# Fitting a nanobody to a DUF5655 domain

The site on this DUF5655 domain-containing protein, from an unclassified Chloroflexota bacterium, mixes greasy side chains with exposed backbone and a few charges. A binder has to cover the hydrocarbon without crowding it, while leaving partners for the polar groups that it takes away from water.

Target sequence: MEQLDPVILRITKSQIAFYHRRAFAWAWIPSRYLPRATAPLVLSLSLHRRDPSTRWKEIVEPAAGHFMHHLELFSVDQLDVQLLGWLQEAFILAG

Starting nanobody (VHH): DVQLQASGGGSVQAGGSLRLSCVASQNLADNALLGWYRQVPGSQRERVALILFDRALYAGSVEGRFTISRDNAKNSIYLQMNNLKPEDSAVYYCRALSTRDYWGQGTQVTVSS

Modelled complex:
Amino acid sequence: MEQLDPVILRITKSQIAFYHRRAFAWAWIPSRYLPRATAPLVLSLSLHRRDPSTRWKEIVEPAAGHFMHHLELFSVDQLDVQLLGWLQEAFILAG
Amino acid sequence: DVQLQASGGGSVQAGGSLRLSCVASQNLADNALLGWYRQVPGSQRERVALILFDRALYAGSVEGRFTISRDNAKNSIYLQMNNLKPEDSAVYYCRALSTRDYWGQGTQVTVSS
């Protein structure tokens, strides 16, 4: 997000949606929805493929050909170049 | 434009504490990604702590010792730094990211053994 331009934000009480023509990524608070959630935040992003990385907590296909990838965030150390690459891919696919 | 003014740095012996403050010239959005970064000369600036909404993330090297907080009424971001170590010595920068990306001017923290 920090290095992507242009990105439009839509804000709710518990999440931020990131838009490039359509939403492509979300930051949200899992404990407001999942009583046993331990992660402070989840970053979710939409790709047109199922990424093979083991870093993803969960990958779901809410619509054919659209794969929502969920990453639990516990530390800023997780915000690395690999994650930026995935966010850039999601950003491009949305536009 | 938003301007961020960082303060609270200084010299302290190992084991000591400091509290950094960052005051914004205008209201910060409730959903702004706020953070503290640090840089040692010759190195890349590294993330220390981030806060989004009321949720904080920390670098592993500072987890349990540092606490980031925000006070929206005062347009301020804080970093409470406890049990400081010589390796925590750096210039600390605050950041506010929303639709625009703003950085503070930095405040020097020096921890002597």

Numbering runs sequentially along each chain and follows no antibody scheme. All structures here are computed, and every effect on binding is a judgment from a predicted interface, not a measurement. Each design is built on, and compared with, the best one so far, which I call the template.

## L57M

The binder's Leu57, in CDR2, sits against target Pro40, Leu41, Leu73, Phe74 and Ser75. Changing it to methionine likely disfavors complex formation, and the template stands. The variant cannot be docked with confidence. Methionine is similarly greasy but unbranched and more flexible, so I suspect this patch reads shape as well as hydrophobicity.

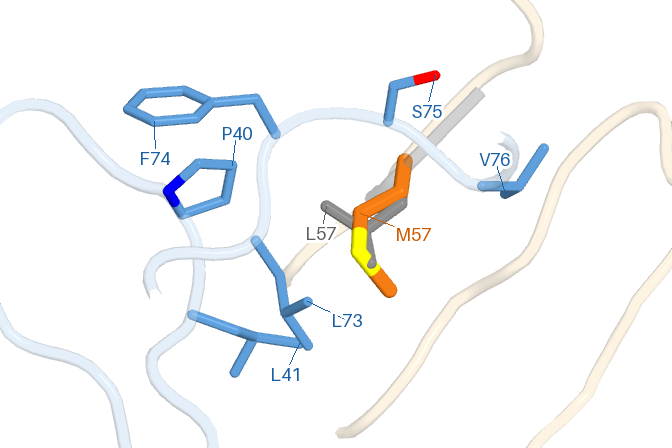
L57M beside target Pro40, Leu41, Leu73 and Phe74, with the old side chain gray, the new one orange and target residues blue. In every panel, a dashed line is a polar contact in that particular model; the text goes by what most predictions agree on, which may be fewer bonds.

## T99N

Thr99, in CDR3, only grazes target Leu9. Compared with the template, T99N is predicted to preserve affinity, and it is not kept. The asparagine brushes target Val7 and Leu9, apparently too lightly to matter.

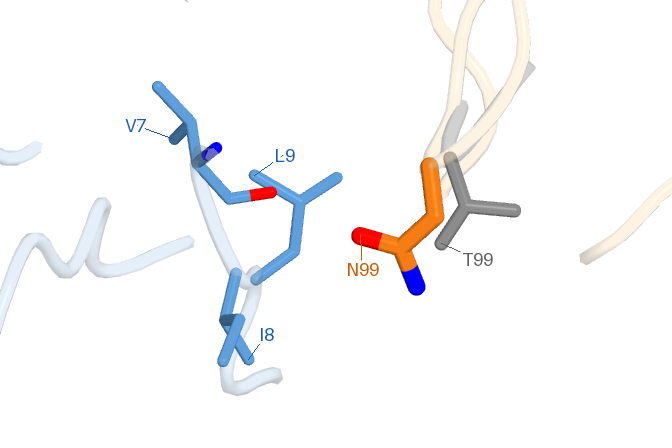
T99N with target Val7, Ile8 and Leu9.

## R55A

Arg55, in CDR2, lies along target Ile29, Pro40 and Leu41 and hydrogen-bonds to Ser31, but puts its positive charge near the target's Arg32. With alanine here, predicted binding moves neither up nor down, so the template stays. Ala55 still meets Ile29 and Pro40 but gives up Leu41 and the hydrogen bond, and the binder's Phe53 slips off target Gln15. Relief from charge repulsion may offset those losses.

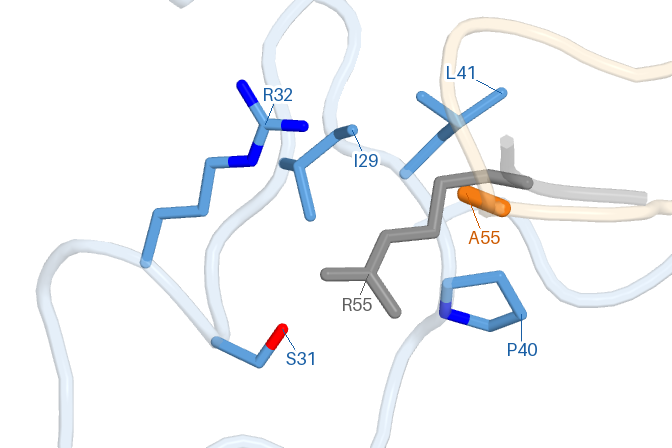
R55A with target Ile29, Ser31, Arg32, Pro40 and Leu41.

## N31F and R55K

Asn31, in CDR1, rests on target Ile11 and Ile16, while Arg55 covers Ile29, Pro40 and Leu41. With phenylalanine and lysine in their places, the template is predicted to be outperformed, and this design replaces it.

Phe31 itself only skims Ile11, but its neighbor Ala32 now settles onto both Ile11 and Ile16. Lys55 keeps the three hydrophobic contacts, with neither the bond to target Ser31 nor the close approach to Arg32. The binder's Phe53 gains target Leu41, while Leu52 leaves Ile16 and Leu57 leaves Pro40. A reseated CDR1 or eased repulsion could each explain the gain; neither substitution is tested alone.

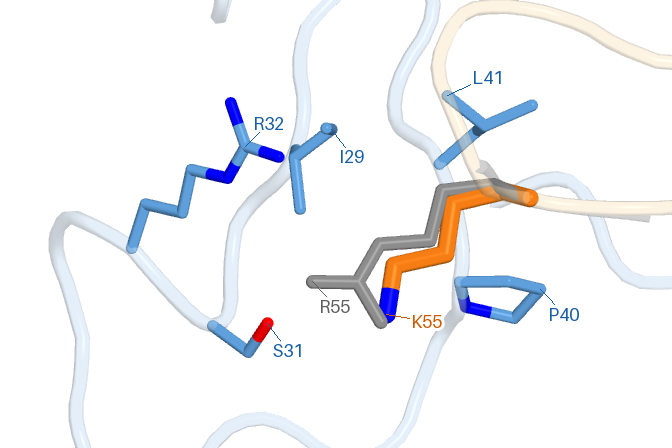
R55K with target Ile29, Ser31, Arg32, Pro40 and Leu41.

## F31H and L50F

The binder's Phe31 lightly touches target Ile11, and Leu50, in CDR2, leans on target Val76. Histidine at 31 with phenylalanine at 50 likely disfavors complex formation strongly, and both are dropped. No reliable arrangement of the complex emerges. A more polar ring near Ile11 or extra bulk against Val76 could be responsible.

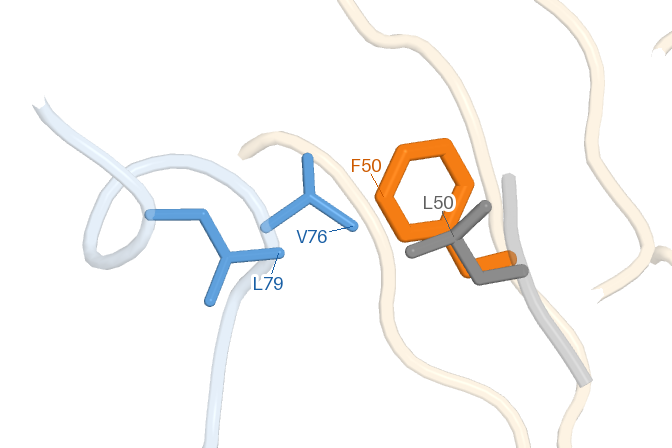
L50F with target Val76 and Leu79.

## F53V and L57A

Phe53, in CDR2, spans target Lys13 through Ile16, plus Ala27, Ile29 and Leu41; Leu57 covers Leu41, Leu73, Phe74 and Ser75. Against the template, valine at 53 with alanine at 57 is predicted to reduce affinity sharply, and the pair is discarded. The binder's placement becomes uncertain. Shrinking both side chains probably strips away too much buried surface, though their shares cannot be separated.

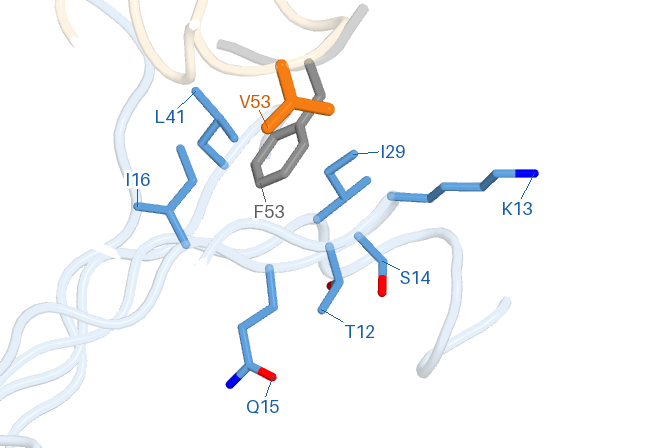
F53V, with the variant laid onto the earlier design's pose, near target Ser14, Gln15, Ile16, Ile29 and Leu41.

## L57M revisited

Methionine again replaces Leu57, which in this template contacts target Leu41, Leu73, Phe74 and Ser75. The direction of predicted binding is steeply downward, so leucine stays. Once more there is no trustworthy docking. The same direction in two backgrounds suggests that leucine's compact, branched shape matters here.

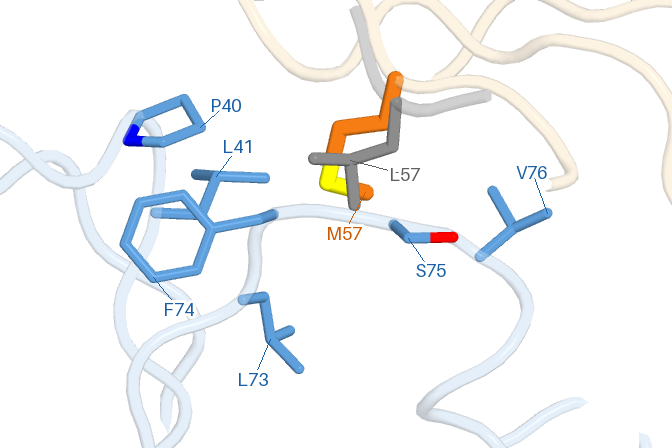
L57M with target Pro40, Leu41, Leu73, Phe74 and Ser75.

## D54T

Asp54, in CDR2, forms a salt bridge with target Arg32. If threonine goes in, the template is expected to remain much the better binder, so it is retained. Thr54 merely grazes target Ile29. Elsewhere the binder's Ala32 picks up target Leu9 and Phe53 picks up Ile11 and Thr12, while Leu57 loses Ser75. The added contacts apparently cannot make up for losing the charge pair.

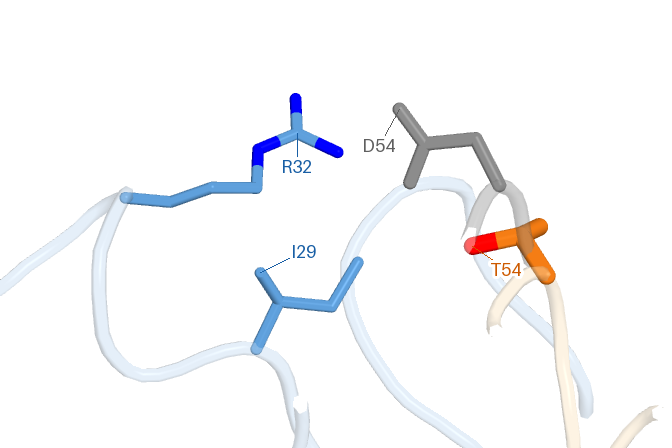
D54T with target Ile29 and Arg32.

## L50Y

The binder's Leu50 has one partner, target Val76. Tyrosine here likely works strongly against complex formation and is not adopted. Tyr50 still reaches Val76, but the nanobody docks differently. I infer that the ring does not fit the original arrangement, which may also bear on the design containing L50F.

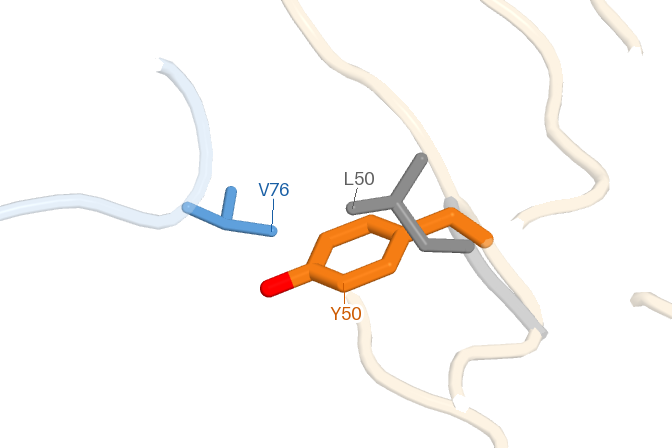
L50Y beside target Val76, with the old binder laid onto the new pose.

## L57Y

Tyrosine now replaces the binder's Leu57 against target Leu41, Leu73, Phe74 and Ser75. Relative to the template, affinity is predicted to fall greatly, and leucine is kept. The prediction settles on no convincing complex. A rigid ring with a hydroxyl presumably suits this mostly nonpolar patch poorly, consistent with the shape preference that methionine suggested.

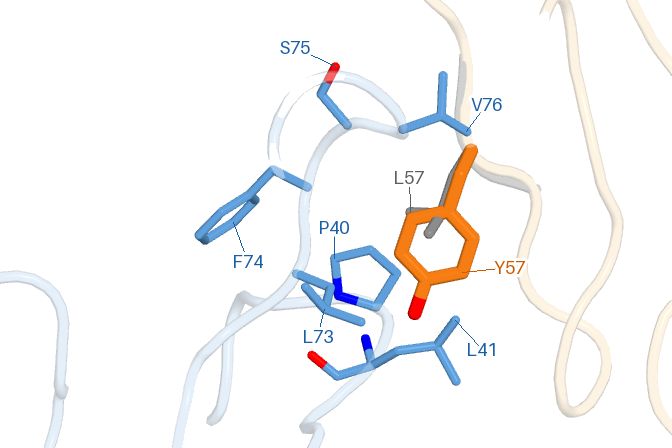
L57Y, with the variant laid onto the earlier design's pose, near target Pro40, Leu41, Leu73 and Phe74.

## D54F

The binder's Asp54, partner of target Arg32, becomes phenylalanine. Predicted binding heads far downward, and the template is unchanged. This variant has no dependable binding mode. Threonine and phenylalanine differ greatly in size but both lack the carboxylate, making the lost salt bridge the simplest shared explanation.

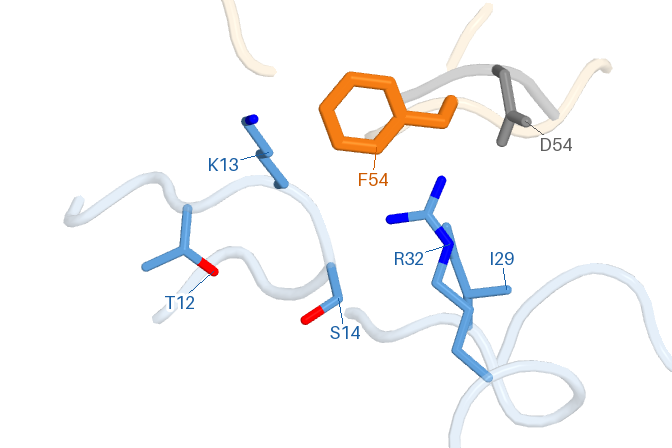
D54F, with the variant laid onto the earlier design's pose, near target Ser14, Ile29 and Arg32.

## A32K and L50F

The binder's Ala32 touches target Ile11 and Ile16, and Leu50 touches Val76. With lysine at 32 and phenylalanine at 50, the template is predicted to win by a wide margin, and it stays. The complex cannot be modelled confidently. Lysine would bring length and charge to two isoleucines, but a ring at 50 is already suspect, so either could be at fault.

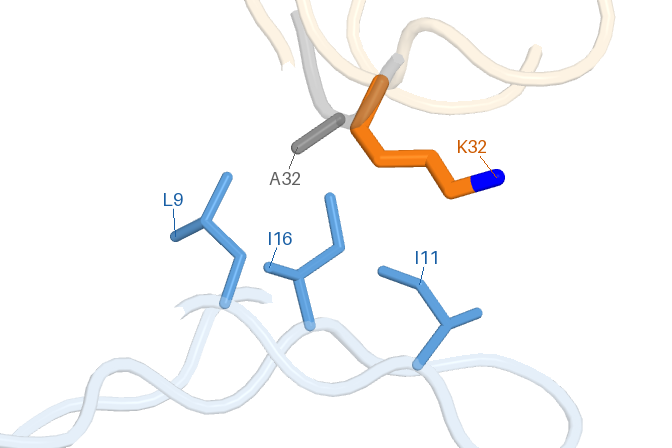
A32K with target Leu9, Ile11 and Ile16.

## A32Y

Here only the binder's Ala32 changes, trading its methyl against target Ile11 and Ile16 for a phenol ring. A32Y likely disfavors complex formation heavily and is set aside. No credible docking results. Where a methyl already reaches the target, there is probably no room for a ring.

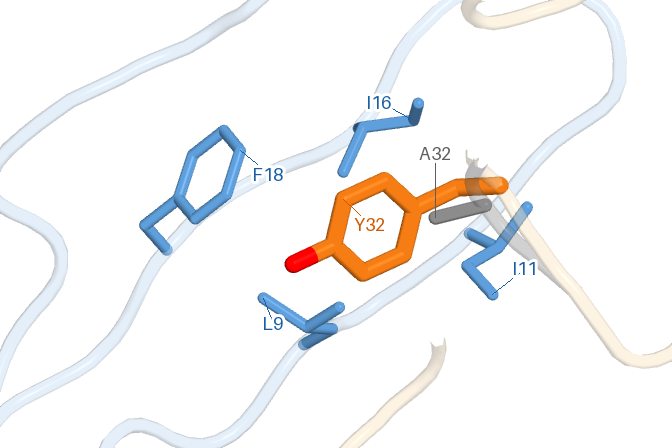
A32Y, with the variant laid onto the earlier design's pose, near target Leu9, Ile11, Ile16 and Phe18.

## A32M

Methionine offers a flexible, nonpolar replacement for the binder's Ala32 against target Ile11 and Ile16. Compared with the template, it is predicted to weaken affinity severely, so alanine remains. Placement is again unresolved. Charged, aromatic and flexible hydrophobic replacements all exceed alanine in size, which points to space as the limit.

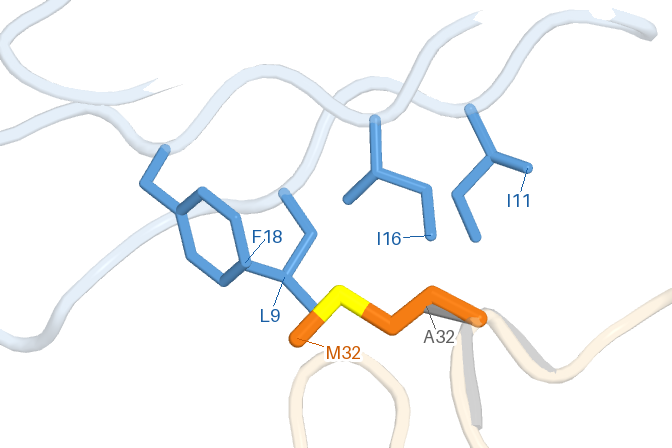
A32M, with the variant laid onto the earlier design's pose, near target Leu9, Ile11, Ile16 and Phe18.

## T99P

In this template the binder's Thr99 skims target Val7, Ile8 and Leu9. Proline sends predicted binding sharply down and is not carried forward. The modelled complex is too uncertain to read, and such light contacts hardly explain the loss. Proline restricts the backbone and removes its amide hydrogen, so it may distort CDR3.

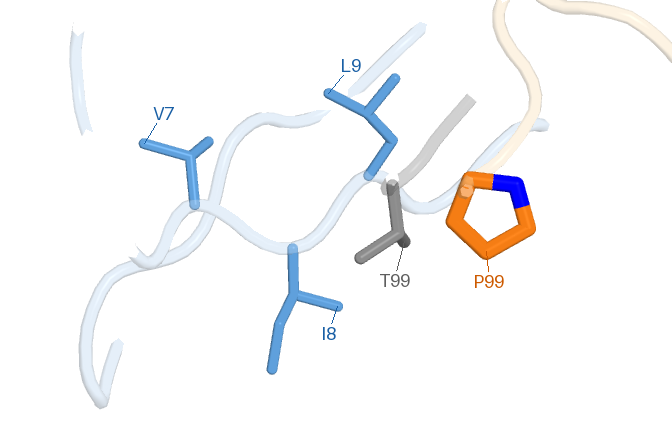
T99P with target Val7, Ile8 and Leu9.

## T99N revisited

Asparagine again replaces the binder's Thr99, beside target Val7, Ile8 and Leu9. With it, the template is expected to be surpassed, and this design becomes the new template. Asn99 hydrogen-bonds to the backbone of Leu9. The same substitution made no such bond in the starting design and looked neutral there, so the changes at 31 and 55 may have brought the amide within reach.

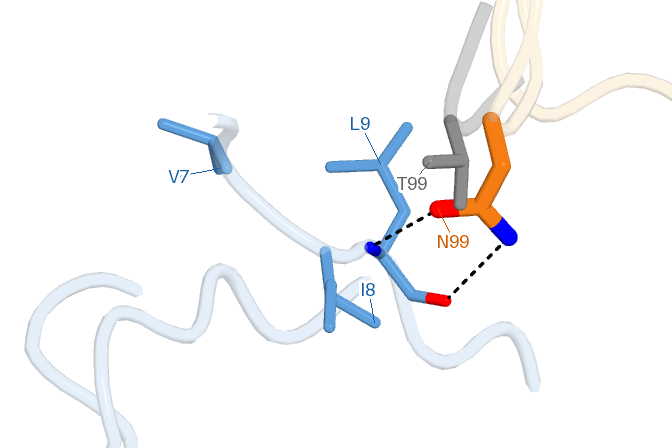
T99N with target Val7, Ile8 and Leu9.

## F53L

The binder's Phe53 now contacts target Lys13, Ser14, Gln15, Ile16, Ile29 and Leu41. Leucine here likely favors complex formation, and it joins the template. Leu53 gives up Lys13, keeps the rest and adds target Trp28, while the binder's Leu57 loses Ser75. Leucine may nestle into this surface better than a flat ring while retaining reach that valine lacks, though valine is seen only alongside L57A.

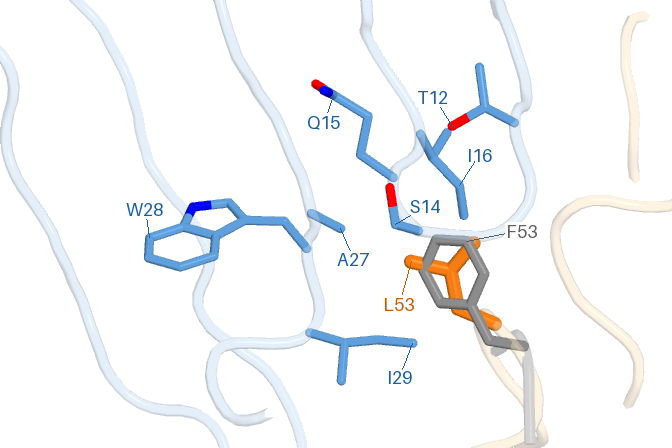
F53L with target Ser14, Gln15, Ile16, Trp28 and Ile29.

## L28I and D30N

In CDR1, Leu28 makes no consistent contact with the target, and Asp30 just brushes target Ile11. Against the template, isoleucine at 28 with asparagine at 30 is predicted to leave affinity about the same, and neither is kept. Ile28 stays clear of the target and Asn30 still only brushes Ile11, as one might expect of conservative changes at the rim.

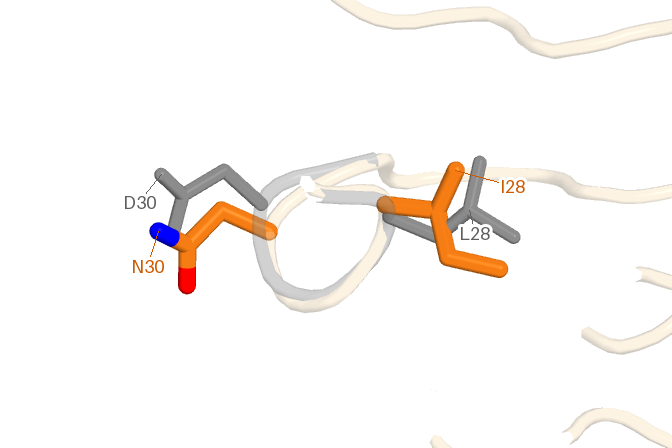
D30N and L28I, with no target residue close enough to be drawn.

## The resulting design

The best design overall carries N31F, F53L, R55K and T99N. It is predicted to bind far better than the starting nanobody, although its interface is modelled with only moderate confidence.

Final sequence: DVQLQASGGGSVQAGGSLRLSCVASQNLADFALLGWYRQVPGSQRERVALILLDKALYAGSVEGRFTISRDNAKNSIYLQMNNLKPEDSAVYYCRALSNRDYWGQGTQVTVSS

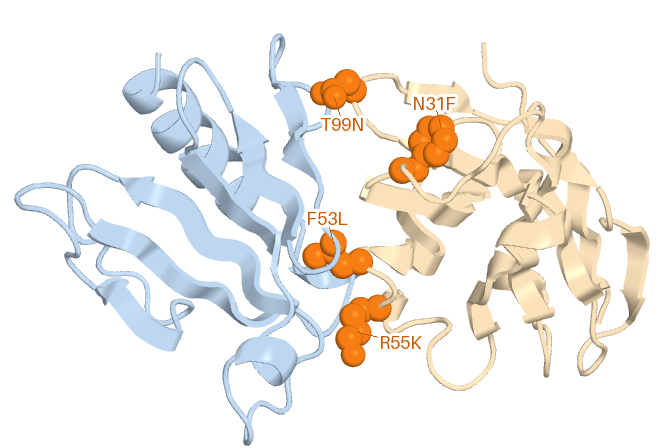
The whole final complex, with the target pale blue, the binder pale orange and side chains that differ from the start as orange spheres.

## What this target wants

The predictions favor a CDR2 built around leucines: Leu50 on target Val76, Leu53 among Ile16, Trp28, Ile29 and Leu41, and Leu57 against Pro40, Leu41, Leu73 and Phe74. They favor a small residue at binder position 32, facing target Ile11 and Ile16, and an asparagine at 99 that can reach the Leu9 backbone. Lys55 and Phe31 are favored as a pair, though alanine at 55 is tolerated in the starting design. Asp54 is worth keeping, since both replacements are predicted to cost heavily, even though its salt bridge to target Arg32 is not among the final model's contacts.

Other contacts persist from start to finish without being tested. The binder's Leu52 meets target Leu41, Arg47 lies against Val76 and Leu79, and Arg95 pairs with Glu2, while Tyr58 and Gly60 make backbone hydrogen bonds along target Ser75 to Asp77.

The predictions argue against bulk at binder position 32, aromatic rings at 50, methionine or tyrosine at 57, shrinking 53 and 57 together, and proline at 99. Overall they favor closely fitted aliphatic side chains, backed by a few well-placed polar groups.